# Fitting a nanobody to the toxin RelE

The nanobody in this post covers a patch of RelE, a bacterial addiction module toxin, where strands bearing aliphatic and basic side chains meet a loop with two neighboring phenylalanines.

The target sequence is: MKNFGKKQKNMPKIFWKNSVLRDIKNIDTKMQNSIRKIVENEIASNPNKGKPLKGFFNKCYSYRIGNYRIIYTAVHDGILILRVGHRKDVYRE

The starting nanobody is: EVQLVESGGGLVQAGESLRLSCAASGSTSDILAMGWYRQPPGKQREGVAAIVITDATTYAESVKGRFAISKANAKNTVYLQMNSLRPEDTAVYYCKVLRSFGFYWGQGTQVTVSS

This is the structural model for those sequences.
């Protein structure tokens, strides 16, 4: 009988909308790295860690890091990063 | 800047159907979600349905099973199919769009359902 000594873990996939590259181009490199780590280590593994937007657009989530927000939504096997922007709450009703 | 144009409203009898359309134009490349709100006479504006660019939907409980939201990405257009209409569905219906930097509203289209 074969012994299965290694774990296989299916990590959630992370998709980035192309416009996110424009969002982050003027952000300093340290913050860019922090955003990447939060997406990979916090948001992808637990998409509910952010807060849903108010009202009927509540399938979109917002996660705050410093002066920035990461906007994302769930997809069937992961998350899709939609925007990264300054933390001004432009989504408040 | 985004411009929203609603169409398809009108006067119908209870039990009939209407299809609302909302076409977005201008700076549409960053639209993340589209949806419908309504304001019944003398009441506050309330959410009806929304659809995210991933096609995930949200419906108000009062319209589930009767209304269906859909979109045509190539046309930047969102639709609301309204079936089995009731007098309480009478309202001005507003298109709402979530862009990366805020919400935008249409001017509204009147739906009147007579008994």
């Amino acid at each position: 009988m074969k012994n299965f000594g290694k774990k296989q873990k299916n990590m959630p996939k992370i998709f980035w909308k192309n416009s996110v590259l424009r969002d982050i181009k003027n952000i300093d490199t340290k913050m860019q790295n922090s955003i990447r780590k939060i997406v990979e280590n916090e948001i992808a593994s637990n998409p509910n860690k952010g807060k849903p937007l108010k009202g009927f657009f509540n399938k979109c989530y917002s996660y705050r890091i410093g002066n920035y927000r990461i906007i994302y939504t769930a997809v069937h096997d992961g998350i899709l990063i939609l925007r990264v922007g300054h933390r001004k709450d432009v989504y408040r009703e | 800047e985004v411009q929203l144009v609603e169409s398809g409203g009108g006067l119908v009898q209870a039990g009939e159907s209407l299809r609302l359309s909302c076409a977005a134009s201008g700076s549409t490349s960053d639209i993340l979600a589209m949806g419908w709100y309504r304001q019944p006479p003398g009441k506050q504006r309330e959410g009806v349905a929304a659809i995210v660019i991933t096609d995930a939907t949200t419906y108000a409980e009062s319209v589930k099973g009767r209304f269906a939201i859909s979109k045509a990405n190539a046309k930047n257009t969102v639709y609301l199919q309204m079936n089995s209409l009731r007098p309480e569905d009478t309202a001005v219906y507003y298109c709402k769009v979530l862009r990366s930097f805020g919400f935008y509203w249409g001017q509204g289209t009147q739906v009147t359902v007579s008994s």

All structures and effects on binding here are computed predictions, not laboratory measurements. Residues are numbered sequentially along each chain, without an antibody numbering scheme. Each design makes replacements in the parent, the best nanobody so far, and is compared with it.

## 1. What do Ala50Tyr and Tyr59Phe do in CDR2?

Binder Ala50 rests against the target's Phe56 and Phe57, while binder Tyr59 only grazes Phe56. The pair is predicted to be severely damaging, and no reliable binding arrangement emerges. Tyrosine may be too large for the space alanine occupies.

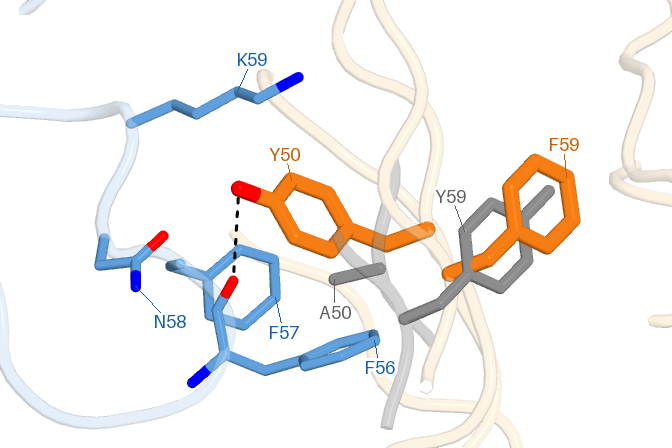
Ala50Tyr and Tyr59Phe are shown with old side chains in gray, new ones in orange, and target Phe56, Phe57, Asn58 and Lys59 in blue. The close-ups each come from a single predicted structure, whose polar contacts are dashed; a bond that most other predictions lack is treated as absent in the text.

## 2. How do Ser29Gly and Lys96Thr fare?

In CDR1, Ser29 makes a backbone hydrogen bond to target Lys17. In CDR3, Lys96 lies against target Phe57 and forms a salt bridge with target Glu93. Replacing both is predicted to be very damaging, leaving the nanobody's placement uncertain. Threonine lacks lysine's reach and charge, and glycine might loosen CDR1.

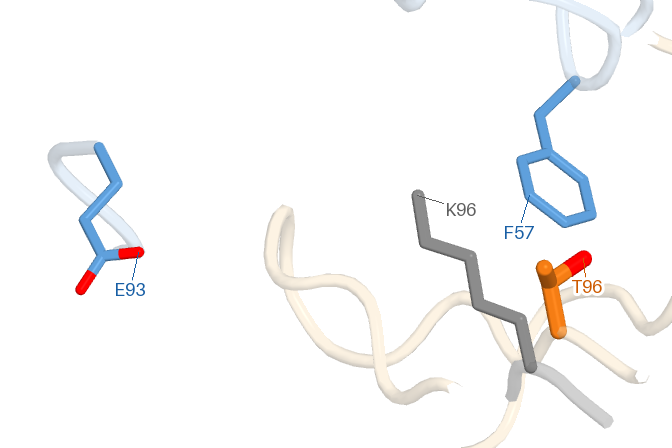
Lys96Thr appears with target Phe57 and Glu93.

## 3. What happens with Gly35Glu and Thr58Ser?

Binder Gly35 brushes target Phe57, and binder Thr58 touches target Phe56 while hydrogen bonding to target Asn58. The prediction is that these replacements are highly damaging, with no dependable complex. Forcing a carboxylate in beside an aromatic ring is a plausible cause.

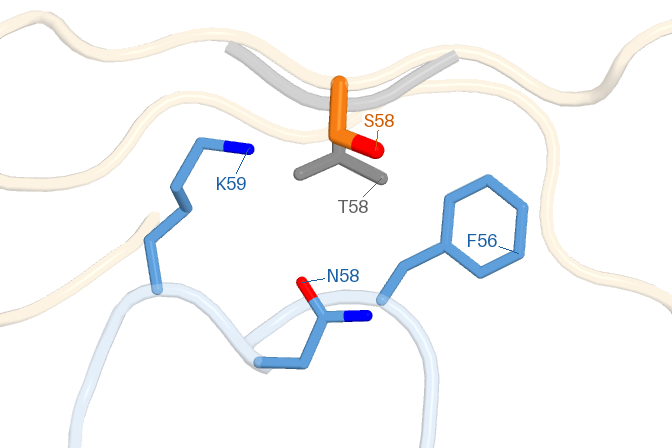
Thr58Ser is laid onto the parent's pose beside target Phe56, Asn58 and Lys59.

## 4. What if CDR1 takes Leu32Tyr and Ala33Phe?

Leu32 contacts the target's Lys17 and Leu82, and Ala33 sits against its Phe57. The two rings are predicted to be strongly damaging. The nanobody cannot be placed with confidence, perhaps because the added bulk holds the surfaces apart.

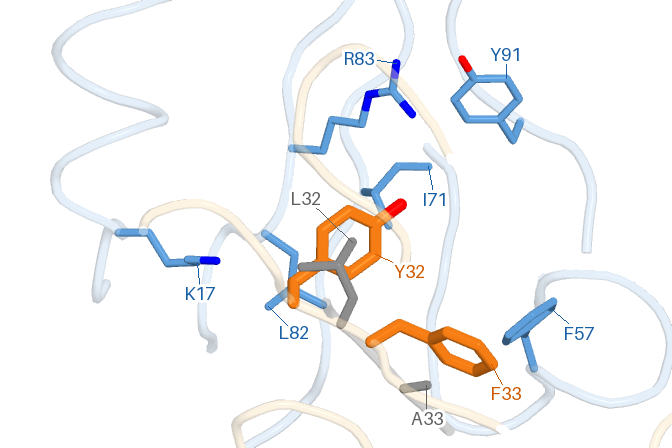
Leu32Tyr and Ala33Phe are drawn with target residues including Lys17, Phe57 and Leu82.

## 5. How does CDR3 respond to Leu98Trp and Ser100Val?

Leu98 touches target Phe57 and Tyr91. Ser100 meets target Arg83 and makes a backbone hydrogen bond to Tyr91. This combination is predicted to be damaging.

The nanobody adopts a different pose, with Trp98 against target Phe56 and Phe57, and Val100 against target Arg69, Ile71, Arg83 and Gly85. Neither keeps its contact with Tyr91, and the new packing apparently fails to compensate.

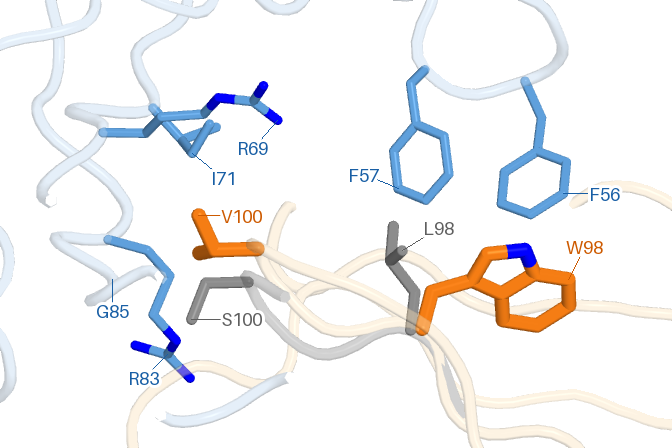
Ser100Val and Leu98Trp are shown near target Phe56, Phe57, Ile71 and Arg83, with the old binder laid onto the new pose.

## 6. What comes of Asp30Ser and Thr57Gly?

Binder Asp30 skims target Lys17 and Ser19, while binder Thr57 has a backbone hydrogen bond to target Lys59. The change is predicted to be severely damaging and yields no trustworthy pose. The contacts do not readily explain this, although glycine could make CDR2 too flexible.

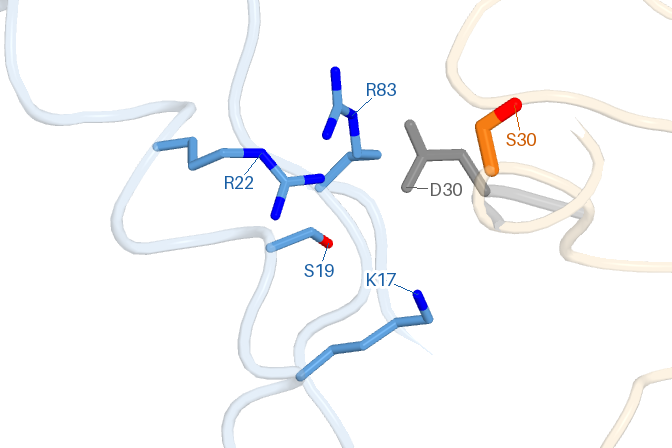
Asp30Ser is laid onto the parent's pose near target Lys17, Ser19, Arg22 and Arg83.

## 7. Where do Val52Leu and Thr54Ile lead?

In CDR2, Val52 leans on target Lys59 and Cys60, and Thr54 lightly touches target Thr73, Ala74, Val75 and Leu80. Enlarging both is predicted to be very damaging.

The new residues keep the same partners, but their binder neighbors suffer. Ile53 leaves target Leu82, Ala56 leaves target Lys59, and Thr58 loses its hydrogen bond. The new shapes probably displace the loop.

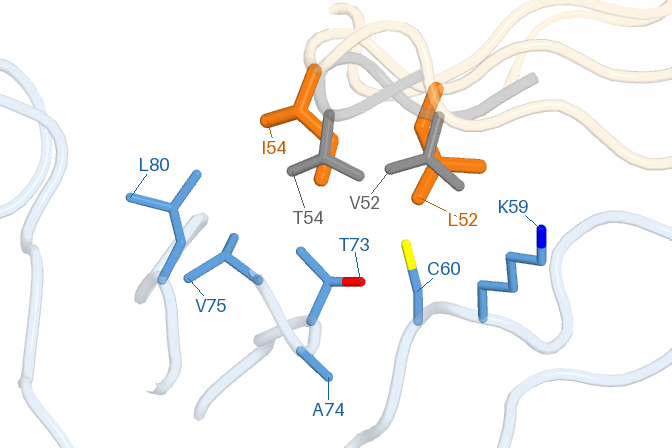
Val52Leu and Thr54Ile appear with target Lys59, Cys60, Thr73, Ala74, Val75 and Leu80.

## 8. What about Val52Ile and Ile53Val?

The parent is still the starting nanobody, with Val52 against target Lys59 and Cys60, and Ile53 against target Leu82. Swapping them is predicted to be advantageous, and this design becomes the parent.

Ile52 touches target Cys60 and Thr73, and Val53 keeps Leu82. Elsewhere in the binder, Phe101 gains target Gly85, Leu32 leaves target Lys17, and Thr58 loses its hydrogen bond, which therefore looks dispensable. Unlike leucine, isoleucine retains valine's branch near the backbone, so it may add reach at position 52 while preserving the loop's shape.

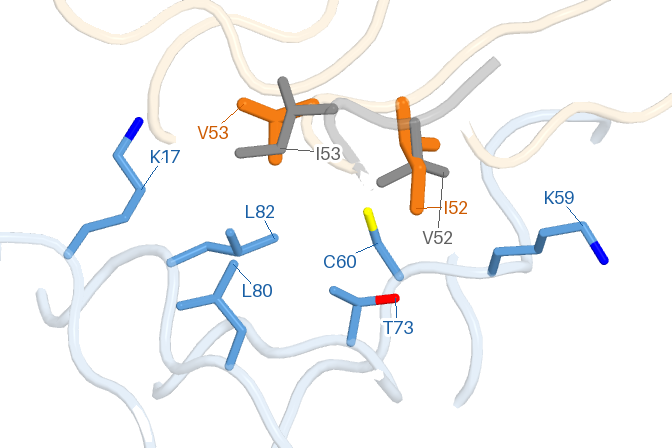
Val52Ile and Ile53Val are shown with target residues including Lys59, Cys60, Thr73 and Leu82.

## 9. How do Lys96Ile and Phe103Leu affect binding?

Binder Lys96 and Phe103 both touch target Phe57 and Glu93, the lysine forming a salt bridge with the latter. Phe103 also meets target Tyr91. A strongly damaging effect is predicted.

Both new residues keep Phe57, and Leu103 keeps Tyr91, but neither reaches Glu93. Binder Phe101 also leaves target Gly85. The missing charge pair is one possible explanation.

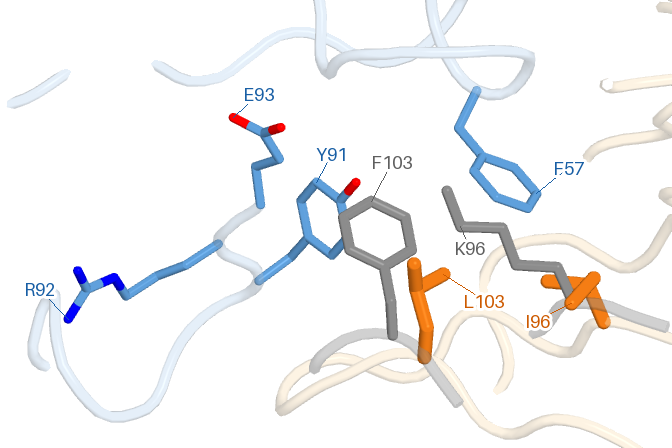
Phe103Leu and Lys96Ile are drawn with target Phe57, Tyr91, Arg92 and Glu93.

## 10. What follows from Gly35Met and Ala50Leu?

Binder Gly35 just reaches target Phe57, and binder Ala50 touches both that ring and target Phe56. These replacements are predicted to be highly damaging, with no convincing pose. Even hydrophobic additions fare poorly, suggesting that the rings need the room small residues leave.

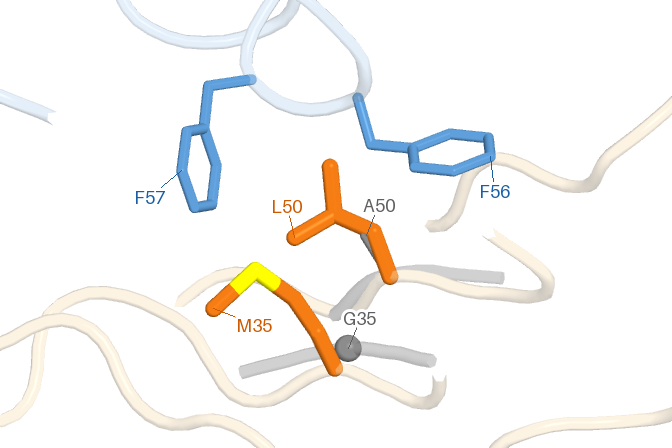
Ala50Leu and Gly35Met appear beside target Phe56 and Phe57.

## 11. What do Lys96Asn and Ser100Leu change?

Binder Lys96 engages target Phe57 and Glu93, and in this parent Ser100 hydrogen bonds to target Arg83. Together the replacements are predicted to be severely damaging.

Asn96 keeps Phe57 without the salt bridge, and Leu100 lies against target Ile71, Arg83 and Gly85. Contacts also shift across the CDRs and framework. The added packing seems a poor trade for the polar interactions.

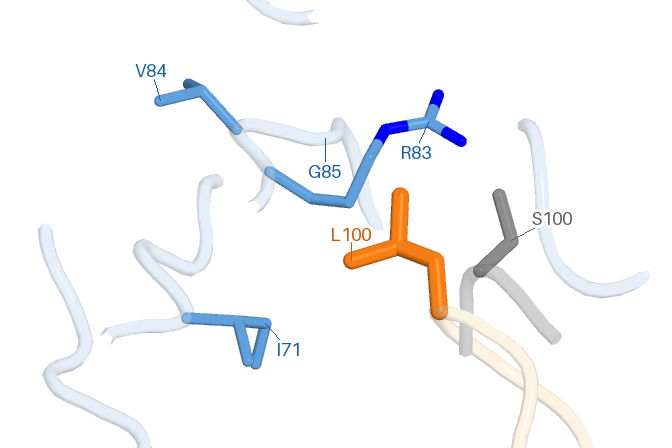
Ser100Leu is shown with target Ile71, Arg83, Val84 and Gly85.

## 12. What is the effect of Ser100Gly and Phe103Ala?

Binder Ser100 hydrogen bonds to target Arg83, and binder Phe103 touches target Phe57, Tyr91 and Glu93. Trimming both is predicted to be tolerated, with about the same result as the parent, which is retained.

Gly100 only grazes Arg83, Ala103 keeps Tyr91, and binder Ile52 gains target Lys59. Neither old side chain appears essential, which casts suspicion on Lys96Ile in design 9.

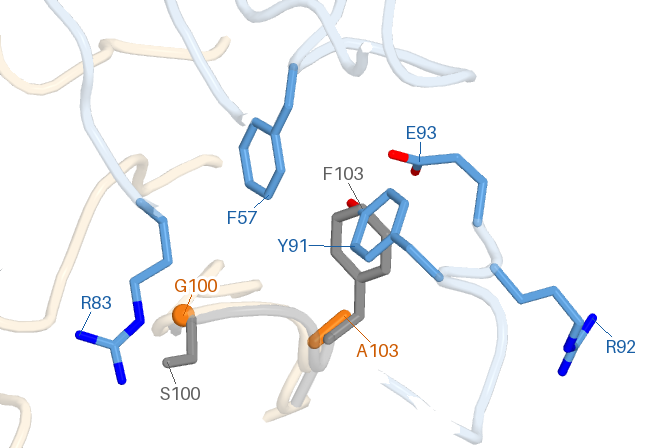
Phe103Ala and Ser100Gly are drawn with target Phe57, Arg83, Tyr91, Arg92 and Glu93.

## 13. How do Asp30Asn and Phe103Tyr compare with the parent?

The parent's Asp30 forms a salt bridge with target Arg83, and its Phe103 sits among target Phe57, Tyr91 and Glu93. The pair is predicted to be advantageous, so both replacements are carried forward.

Asn30 stays against Arg83 and hydrogen bonds to target Ser19, in a helix. Tyr103 keeps both aromatic partners and exchanges Glu93 for target Arg92, while binder Ile52 gains target Lys59. An amide and a hydroxyl can each donate and accept hydrogen bonds, which may suit these partly polar surroundings.

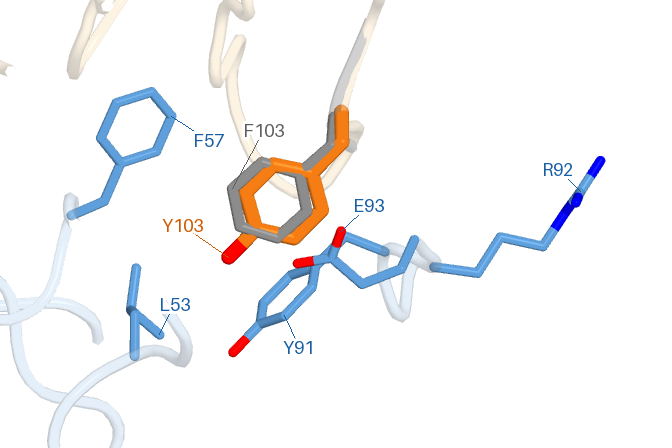
Phe103Tyr appears with target Leu53, Phe57, Tyr91, Arg92 and Glu93.

## 14. What results from Tyr59His and Lys96Tyr?

Binder Tyr59 makes glancing contact with target Phe56, while binder Lys96 still pairs with target Glu93 and touches Phe57. The outcome is predicted to be very damaging, and the binding arrangement is uncertain. A broad, neutral ring is probably a poor substitute for a slender cation.

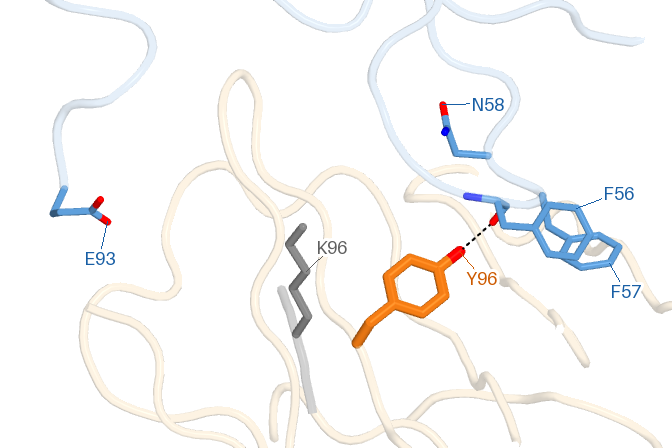
Lys96Tyr is shown with target Phe56, Phe57, Asn58 and Glu93.

## 15. How does the nanobody take Thr58Ala and Lys96Ile?

The parent's Thr58 rests on target Phe56, and its Lys96 spans target Phe57 and Glu93. Losing both is predicted to be strongly damaging, with no reliable pose. The lysine is again a suspect, though reduced packing on Phe56 could contribute.

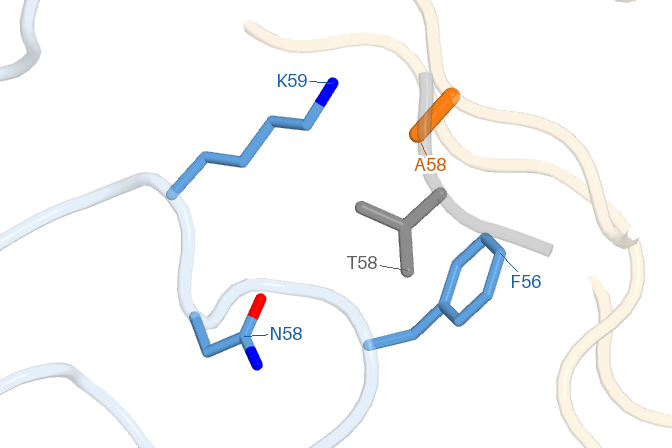
Thr58Ala is laid onto the parent's pose beside target Phe56, Asn58 and Lys59.

## 16. What happens with Val53Trp and Gly102Asn?

Binder Val53 touches target Leu82, and binder Gly102 brushes target Tyr91. These replacements are predicted to be advantageous, and both are kept.

Trp53 spreads across target Lys17, Leu80 and Leu82, while Asn102 only skims target Val90. Binder Leu32 gains target Ile71, and binder Phe101 gains target Arg69. The indole's wider hydrophobic coverage is a likely reason, but its effect is not separated from that of Asn102.

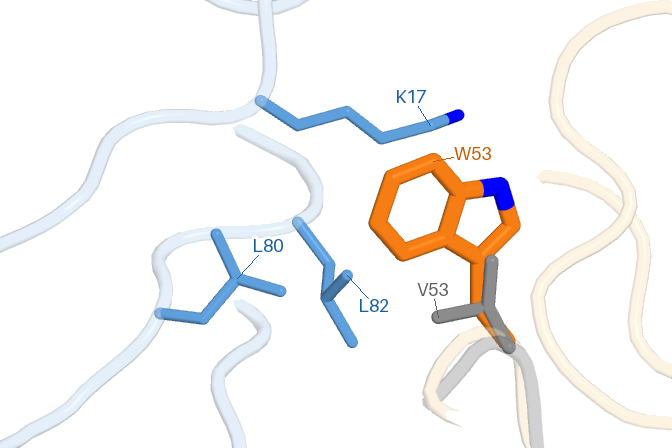
Val53Trp is drawn with target Lys17, Leu80 and Leu82.

## The resulting nanobody

Design 16 is the best overall, carrying Asp30Asn, Val52Ile, Ile53Trp, Gly102Asn and Phe103Tyr relative to the start. Together they are predicted to be highly advantageous, and the interface is modelled with confidence.

Its sequence is: EVQLVESGGGLVQAGESLRLSCAASGSTSNILAMGWYRQPPGKQREGVAAIIWTDATTYAESVKGRFAISKANAKNTVYLQMNSLRPEDTAVYYCKVLRSFNYYWGQGTQVTVSS

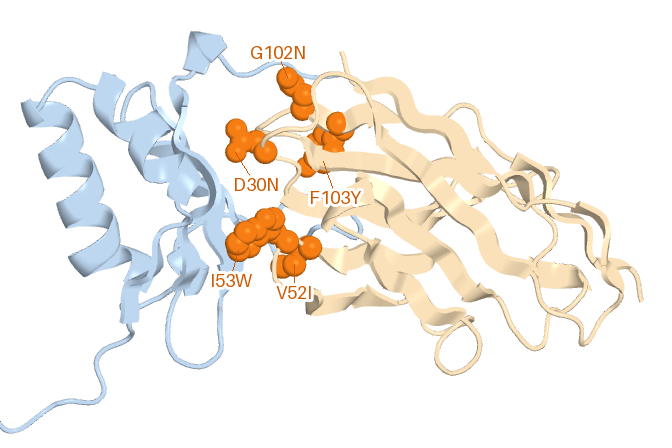
The whole complex shows the target in pale blue and the binder in pale orange, with side chains that differ from the start as orange spheres.

## What RelE wants from a binder

The predictions favor a close fit around target Phe56 and Phe57, supplied by binder Ala33, Ala50, Thr58, Ala60, Lys96, Leu98 and Tyr103, with Tyr37 hydrogen bonding to the target's backbone. They favor small residues at binder positions 33, 35 and 50, and lysine at 96. Every design replacing that lysine fares far worse, although its salt bridge is absent from the final model, so shape may matter alongside charge.

Along the target's strands, the favored binder has a branched Ile52, a broad Trp53 over the leucines, and hydrophobic support from Leu32 and Phe101. Near target Arg83, it has a neutral, polar Asn30 and a small residue at position 100. Binder position 103 seems more forgiving.

The predictions argue against crowding the phenylalanines, placing larger hydrophobic residues at binder position 100, or combining Leu52 with Ile54. Because every replacement comes paired with another, these preferences for single positions remain inferences.